Scientist: The target is orotate phosphoribosyltransferase from Pseudomonadota.

Target sequence: MLCAAANGGDLAICPECLKDMPWHRQSACPQCGLASSDNHICGHCLKSPPAFDSTHALFRYEYPLDAMLQHYKYRQTLNIAKTFSELMTASFPLDQPFDRIIPMPLHPKRLAERGFNQSVEIARLLSKRLRMPLDSGACTRIKFSPPQASLPLKTRIKNMRGAFHCDATLSGERVMLVDDVMTTGASLHELAATVKSAGASHVECWVVARTLPR

Starting minibinder: MTKEEFHKLFKEYFGDRSVEDITEAELMDFFKENGIDLAELSMFELMEILMVLGPEAEMILMDLRYDEKYQ

Folding the sequences together gives this model.
């Protein structure tokens, strides 16, 4: 439940509501953030390692967070991005600095519809708080050229493996990827693979919420 | 809609066909015929569907969700 800022000062969420948030504190795979025994790497990541090295999530994608993120996506800028950046800074380990913060590129149609990319807003505030460079233009989402409707999904999936392009040279860099919701991890995997192909040595995903299977 | 409910509908509609061989148009027809409005699904419901279709289909479904021409 969102509260007026009068209850929380700089936070969009009052302290009582924050306490009831679906914090992601259960044992989880360090690579992908899915639930796991004793924080061991899950079977999926052992069998098919993702391109990103680790994932940190504040919350499980559950009520009331799911409703809050829907409002954030459809409304004018709130203090909610500031709250998330503050919580991430306070909650996630930062043993070594990142050379670059790269927000997930928003689909062009969604950006045109909303007028802003919420991952960029969070990343900008993280960059300011952590004093680490933001690069919101390093990576772009590439449009697919062939007609898609008559293609089998397997062919379309192969085409999606080139969905991102990185214009930067990232040799040896430690890169933070920022997104609001990690669903299956497929988009972050593709972005991380693109960033590693550009030379990054280490890639971490910082997300607001991780979707877990029920 | 749960993963199990979606899987049942999928098997009833497509039979023994492999997910990977279904076309994008066939998938959208299946959604339409079963009252699945891709634009209205929560991210949780999308995750449940992706557990049946495969996680690699996520970017395809998100593109279809936002594409005005997916009908």
């Amino acid at each position: 439940m969102l509260c007026a800022a009068a209850n929380g000062g700089d936070l969009a969420i009052c302290p009582e509501c924050l306490k009831d948030m679906p914090w992601h504190r259960q044992s989880a795979c360090p690579q992908c953030g899915l639930a796991s025994s004793d924080n061991h790497i899950c079977g999926h990541c052992l069998k098919s390692p993702p391109a990103f090295d680790s994932t940190h999530a504040l919350f499980r994608y559950e009520y009331p967070l799911d409703a809050m993120l829907q409002h954030y996506k459809y409304r004018q800028t709130l203090n909610i991005a500031k709250t998330f950046s503050e919580l991430m800074t306070a909650s996630f380990p930062l043993d070594q600095p990142f050379d670059r913060i790269i927000p997930m590129p928003l689909h062009p149609k969604r950006l045109a519809e909303r007028g802003f990319n919420q991952s960029v807003e969070i990343a900008r505030l993280l960059s300011k708080r952590l004093r680490m460079p933001l690069d919101s233009g390093a990576c772009t989402r590439i449009k697919f050229s062939p007609p898609q409707a008559s293609l089998p999904l397997k062919t379309r999936i192969k085409n999606m493996r080139g969905a991102f392009h990185c214009d930067a040279t990232l040799s040896g860099e430690r890169v933070m990827l920022v997104d609001d919701v990690m669903t299956t991890g497929a988009s972050l995997h593709e972005l991380a693979a693109t960033v590693k192909s550009a030379g990054a040595s280490h890639v971490e995903c910082w997300v607001v919420a991780r979707t877990l299977p029920r | 809609m749960t993963k199990e409910e979606f899987h049942k509908l999928f098997k009833e509609y497509f039979g023994d066909r492999s997910v990977e061989d279904i076309t994008e148009a066939e998938l959208m027809d299946f959604f339409k015929e079963n009252g699945i409005d891709l634009a209205e699904l929560s991210m949780f419901e999308l995750m449940e569907i992706l557990m049946v279709l495969g996680p690699e289909a996520e970017m395809i479904l998100m593109d279809l969700r936002y594409d005005e021409k997916y009908q």

Every structure and binding outcome here comes from computation, not from experimental measurement.

What do the binder mutations Glu58→Gln and Asp63→Glu, both in helix 4, do?

Colleague: Predicted binding is greatly reduced, so the start remains the working design. Binder Glu58 hydrogen-bonds to target Thr184, including its backbone, and Asp63 forms salt bridges with target Arg141 and Arg156. Neutralizing one and lengthening the other could disturb both sites, but the mutant cannot be placed reliably, and neither mutation is isolated.

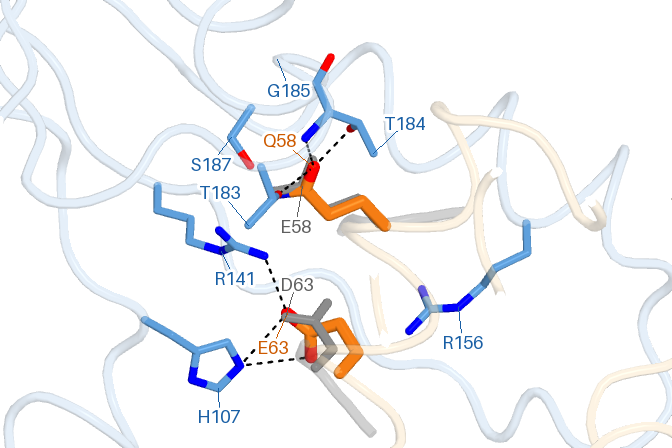
Glu58→Gln and Asp63→Glu, with old side chains gray, new ones orange, and target residues including Arg141, Arg156 and Thr184 blue. Only one of the repeated predictions is pictured each time, with dashes for its possible hydrogen bonds; only those that persist from model to model count as bonds in the text.

Scientist: What about Phe44→Glu in helix 3, with Met59→Glu and Tyr66→Leu in helix 4?

Colleague: That combination is predicted to bind worse and is dropped. In the working design, Phe44 touches target Arg214, Tyr66 hydrogen-bonds to target Arg110, and Met59 nestles among target Met160, Phe164 and their neighbours. A charge may suit that partly greasy patch poorly, though there is no dependable structure to check.

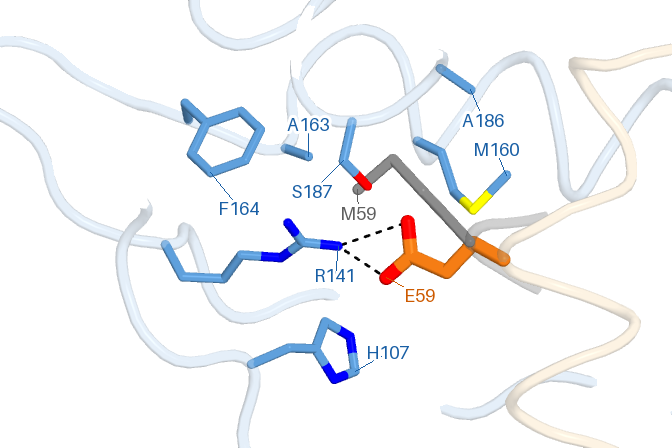
Met59→Glu near target Met160, Phe164 and Ser187.

Scientist: And Phe44→Val, Glu48→Leu and Tyr66→Arg?

Colleague: Together they are expected to hurt, so none is kept. Binder Glu48, in helix 3, originally just grazes target Arg214. The mutations remove that acid, shrink its neighbour at 44 and put a positive charge near target Arg110. Poorer charge matching is plausible, but the binding geometry is uncertain.

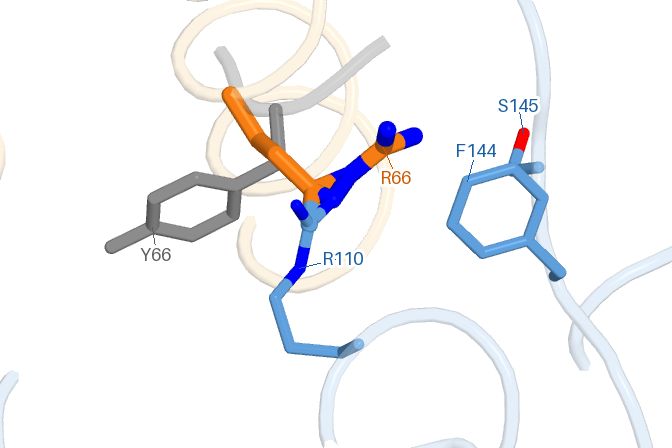
Tyr66→Arg with target Arg110, Phe144 and Ser145.

Scientist: How does Pro55→Ser, in helix 4, fare?

Colleague: Predicted binding is essentially unchanged, and proline stays. Serine still rests against target Thr184 but lacks proline's backbone hydrogen bond to it, suggesting that neither the ring nor that bond is critical.

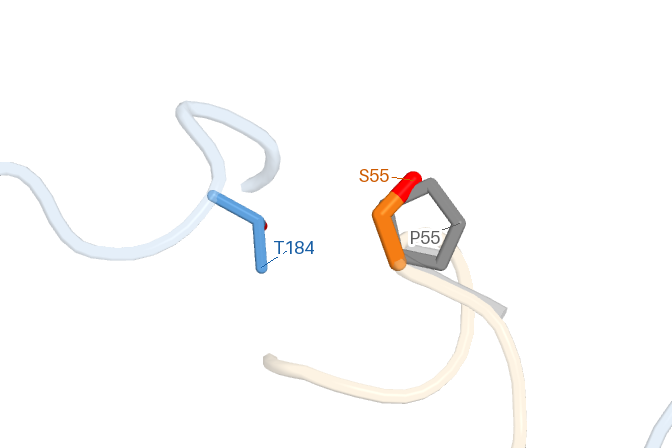
Pro55→Ser beside target Thr184.

Scientist: What happens with Met43→Gln, Phe44→Glu and Tyr66→Leu?

Colleague: The modelled interface improves, and all three enter the working design. In helix 3, Gln43 keeps methionine's contact with target Tyr61, while Glu44 forms a salt bridge with target Arg214, which phenylalanine only touched. Leu66 gives up the hydrogen bond to target Arg110 but lies against His107, Lys109 and Arg110, with a backbone hydrogen bond to Lys109. No single mutation can take the credit. Since two also accompanied Met59→Glu, that mutation becomes the likely cause of the earlier loss.

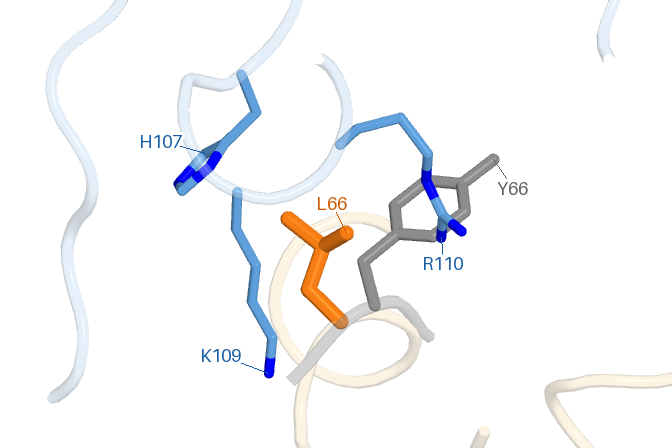
Tyr66→Leu with target His107, Lys109 and Arg110.

Scientist: What does Ala57→Met do in helix 4?

Colleague: Predicted binding is improved, and it is carried forward. Alanine makes no lasting contact, whereas methionine reaches Leu153 and Ile157 on a target helix. The longer, flexible side chain probably covers hydrophobic surface that alanine leaves unused.

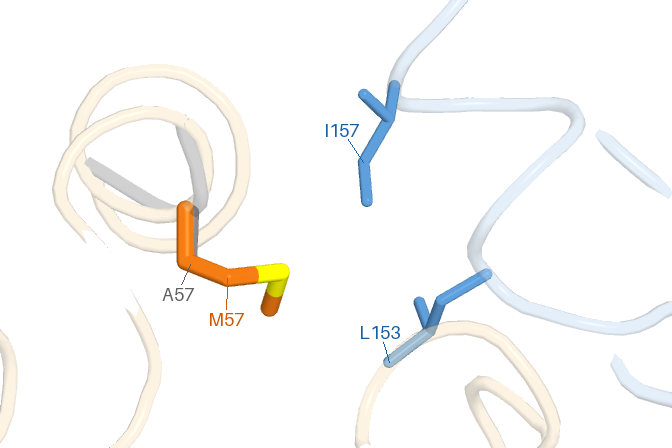
Ala57→Met beside target Leu153 and Ile157.

Scientist: Take Glu24→Val in helix 2, Asp63→Pro, and Lys69→Asn in a loop. What follows?

Colleague: The modelled interface deteriorates sharply, and the step is discarded. Val24 retains the backbone hydrogen bond with target Ala149 but loses the salt bridge to Arg156. Pro63 loses the bridges to target Arg141 and Arg156 and may also distort its own helix. Asn69 gives up only a glancing contact with target Ala149. Lost charge pairing is a likely cause, though the effects cannot be separated.

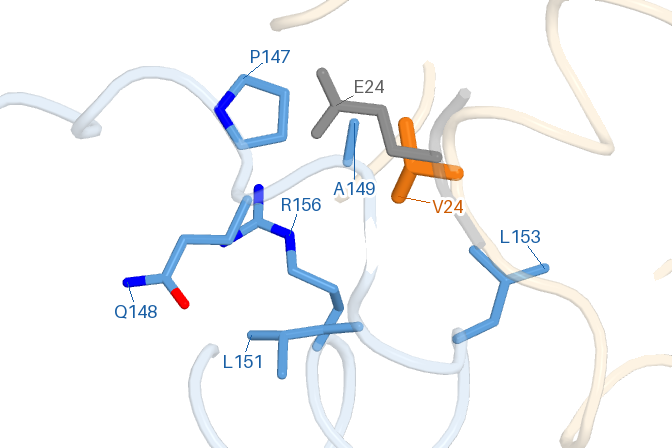
Glu24→Val near target Ala149, Leu151 and Arg156.

Scientist: And Asp63→Arg alone?

Colleague: It is predicted to bind far worse, so aspartate stays. No reliable bound arrangement emerges, but a positive side chain replacing the partner of target Arg141 and Arg156 presumably turns attraction into repulsion. This step isolates position 63 as important.

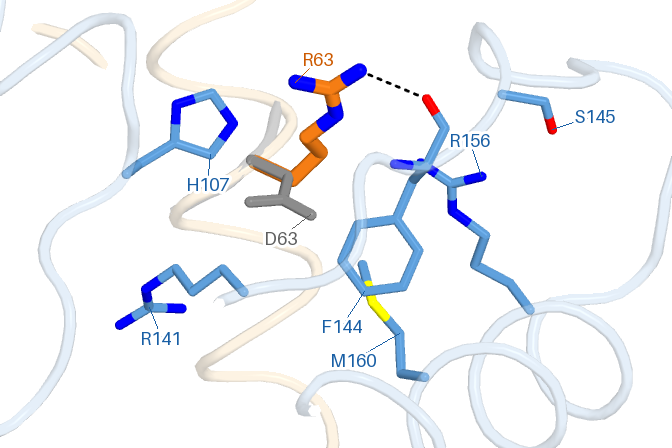
Asp63→Arg with target Arg141, Phe144 and Arg156.

Scientist: What about Met59→Phe?

Colleague: Predicted binding is reduced, and methionine is retained. The ring keeps the contacts with target Met160, Phe164 and Ser187 and adds Arg141, Phe144 and Ala163. Elsewhere, binder Gln43 loses a hydrogen bond to target Thr211. Rigid bulk may shift the binder, so touching more residues need not mean fitting better.

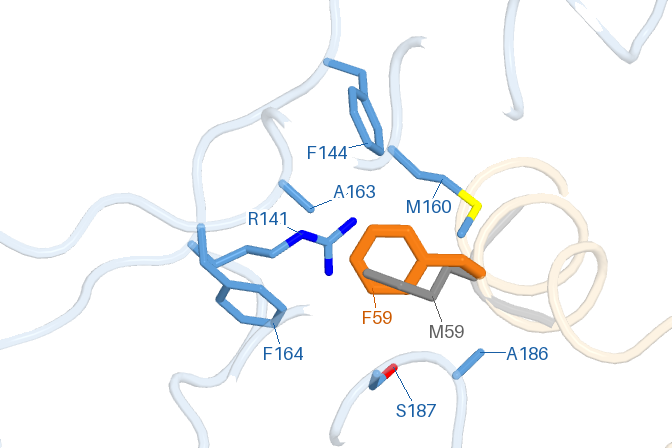
Met59→Phe among target Phe144, Met160 and Phe164.

Scientist: How do Glu44→Tyr and Asp63→Lys work out?

Colleague: They are expected to hurt badly and are left out. Binder Glu44 lies against target Arg214 but also near target Asp66, a like charge that tyrosine would avoid. Any such relief seems outweighed, probably by reversing the charge facing target Arg141 and Arg156. That fits Asp63→Arg, although this mutant has no trustworthy placement.

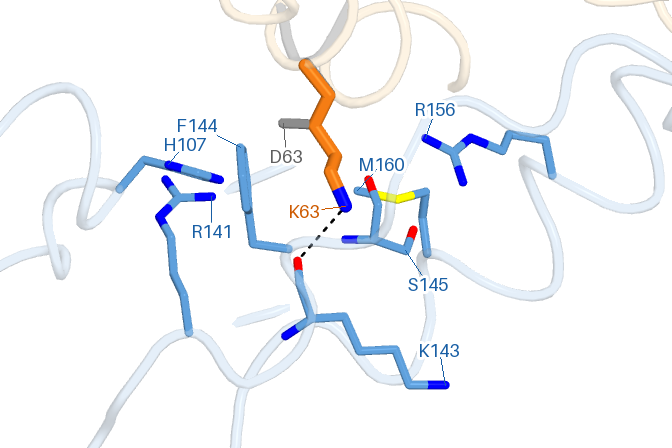
Asp63→Lys near target Arg141, Lys143 and Arg156.

Scientist: And the loop mutation Glu20→Asp with Met59→Trp?

Colleague: This pair is predicted to bind worse, so the working design stands. Asp20 keeps a backbone hydrogen bond with target Lys154 but loses the one with Leu153. Trp59 spreads over more of the target than methionine, while binder Ile60 loses contact with target Met160. Crowding would agree with the phenylalanine result, but either mutation could contribute.

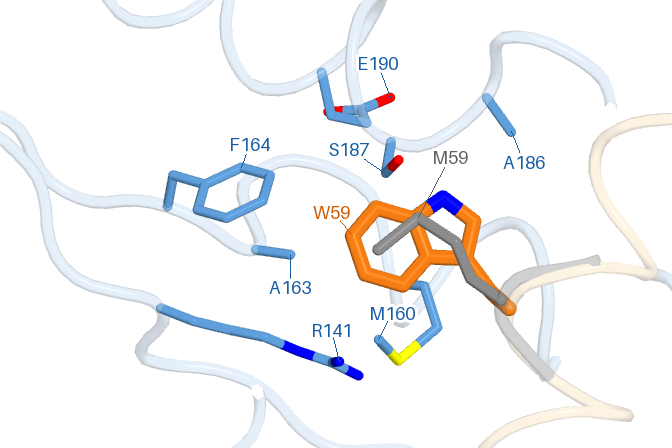
Met59→Trp among target Met160, Phe164 and Glu190.

Scientist: What comes of Asp37→Lys, in a loop, with Glu48→Asp?

Colleague: Predicted binding is improved, and both join the working design. Binder Glu48 hydrogen-bonds to the backbone of target Arg214, whereas the shorter Asp48 forms a salt bridge with that residue. Position 37 makes no persistent contact in either form. The bridge is the visible explanation, but an indirect effect of Lys37 remains possible.

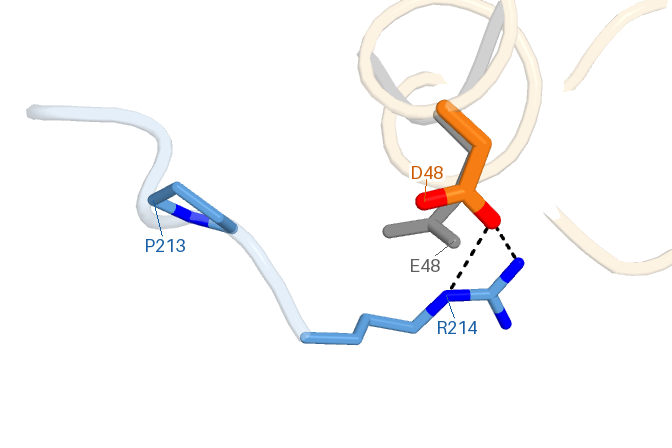
Glu48→Asp beside target Pro213 and Arg214.

Scientist: How about Ile22→Ala, in a loop, with Asp63→Glu?

Colleague: The modelled interface deteriorates, and neither is kept. Ala22 preserves the backbone hydrogen bond with target Leu153 but loses isoleucine's packing there. Asp63 now bridges only to target Arg141, while Glu63 also reaches Arg156, hydrogen-bonds to His107 and touches Phe144. Those additions do not rescue the pair. The cost may be lost hydrophobic contact or an awkward fit for the longer acid.

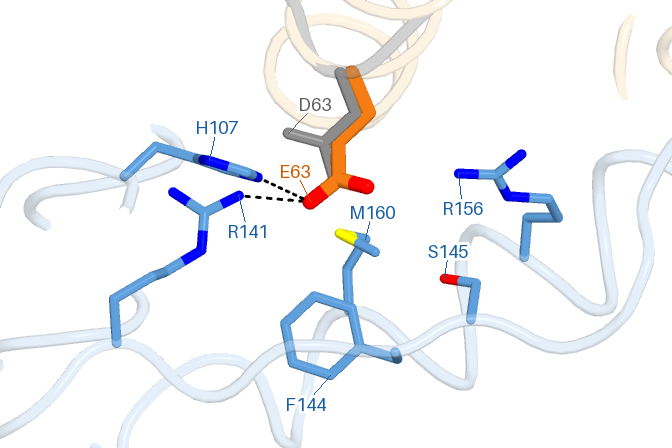
Asp63→Glu with target His107, Arg141 and Arg156.

Scientist: What does Glu68→Tyr do, in the loop after helix 4?

Colleague: It is expected to hurt, so glutamate remains. Glu68 only brushes target Lys109, and tyrosine finds no stable partner. Salt bridges appear elsewhere, while binder Glu58 loses a hydrogen bond to target Thr183. These contacts do not clearly explain the outcome.

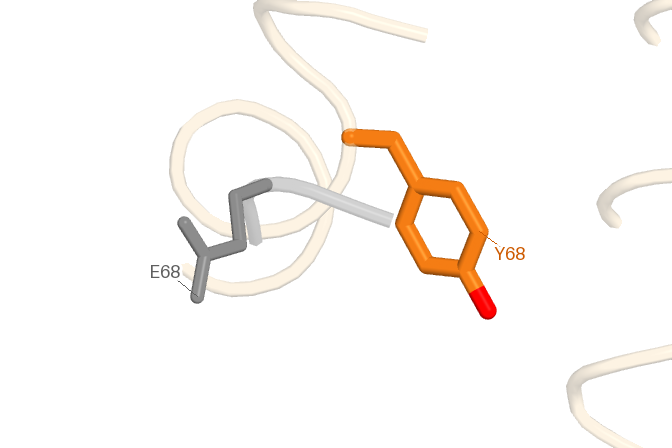
Glu68→Tyr, with the old binder laid onto the new pose and no target residue close enough to draw.

Scientist: And Gln43→Ser with Pro55→Asp?

Colleague: Predicted binding is reduced, and both are dropped. Ser43 still touches target Tyr61 but lacks glutamine's hydrogen bonds to Thr183 and Thr211, probably because it is too short. Asp55 rests on target Thr184 as proline does. The earlier tolerance of Ser55 points toward position 43, although a new charge at 55 could also matter.

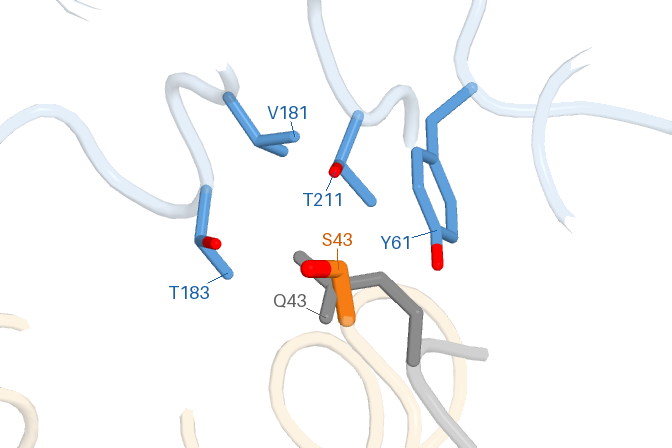
Gln43→Ser near target Tyr61, Thr183 and Thr211.

Scientist: Which design comes out best overall?

Colleague: The one carrying Asp37→Lys, Met43→Gln, Phe44→Glu, Glu48→Asp, Ala57→Met and Tyr66→Leu. It is predicted to bind far better than the start, with a confidently modelled interface.

Its sequence: MTKEEFHKLFKEYFGDRSVEDITEAELMDFFKENGIKLAELSQEELMDILMVLGPEMEMILMDLRLDEKYQ

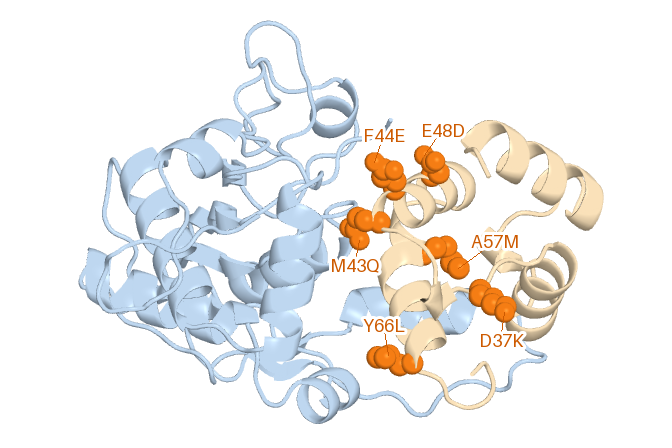
The whole final complex, with the target pale blue, the binder pale orange, and side chains that differ from the start as orange spheres.

Scientist: So what does this target want from a binder?

Colleague: The predictions favor acids facing its arginines: binder Asp63 at target Arg141, Glu24 at Arg156, and Glu44 and Asp48 at Arg214. They also favor polar side chains long enough to reach its threonines, with binder Gln43 bonding to Thr183 and Thr211, and Glu58 to Thr183 and Thr184.

Aliphatic side chains suit the hydrophobic face formed by target Leu153, Ile157 and Met160, which binder Ile22, Met57, Met59 and Ile60 cover. Binder Leu66 lies along target His107, Lys109 and Arg110, while the backbone of binder residues 20 to 25 pairs with target Ala149, Leu153 and Lys154.

Above all, the predictions argue against a positive charge at binder position 63. They also disfavor aromatic bulk at 59, despite its extra contacts. Less certainly, because the mutations come in combinations, they discourage proline or glutamate at 63, a charge at 59, removing the acids at 24 or 58, and shortening the side chains at 22 or 43.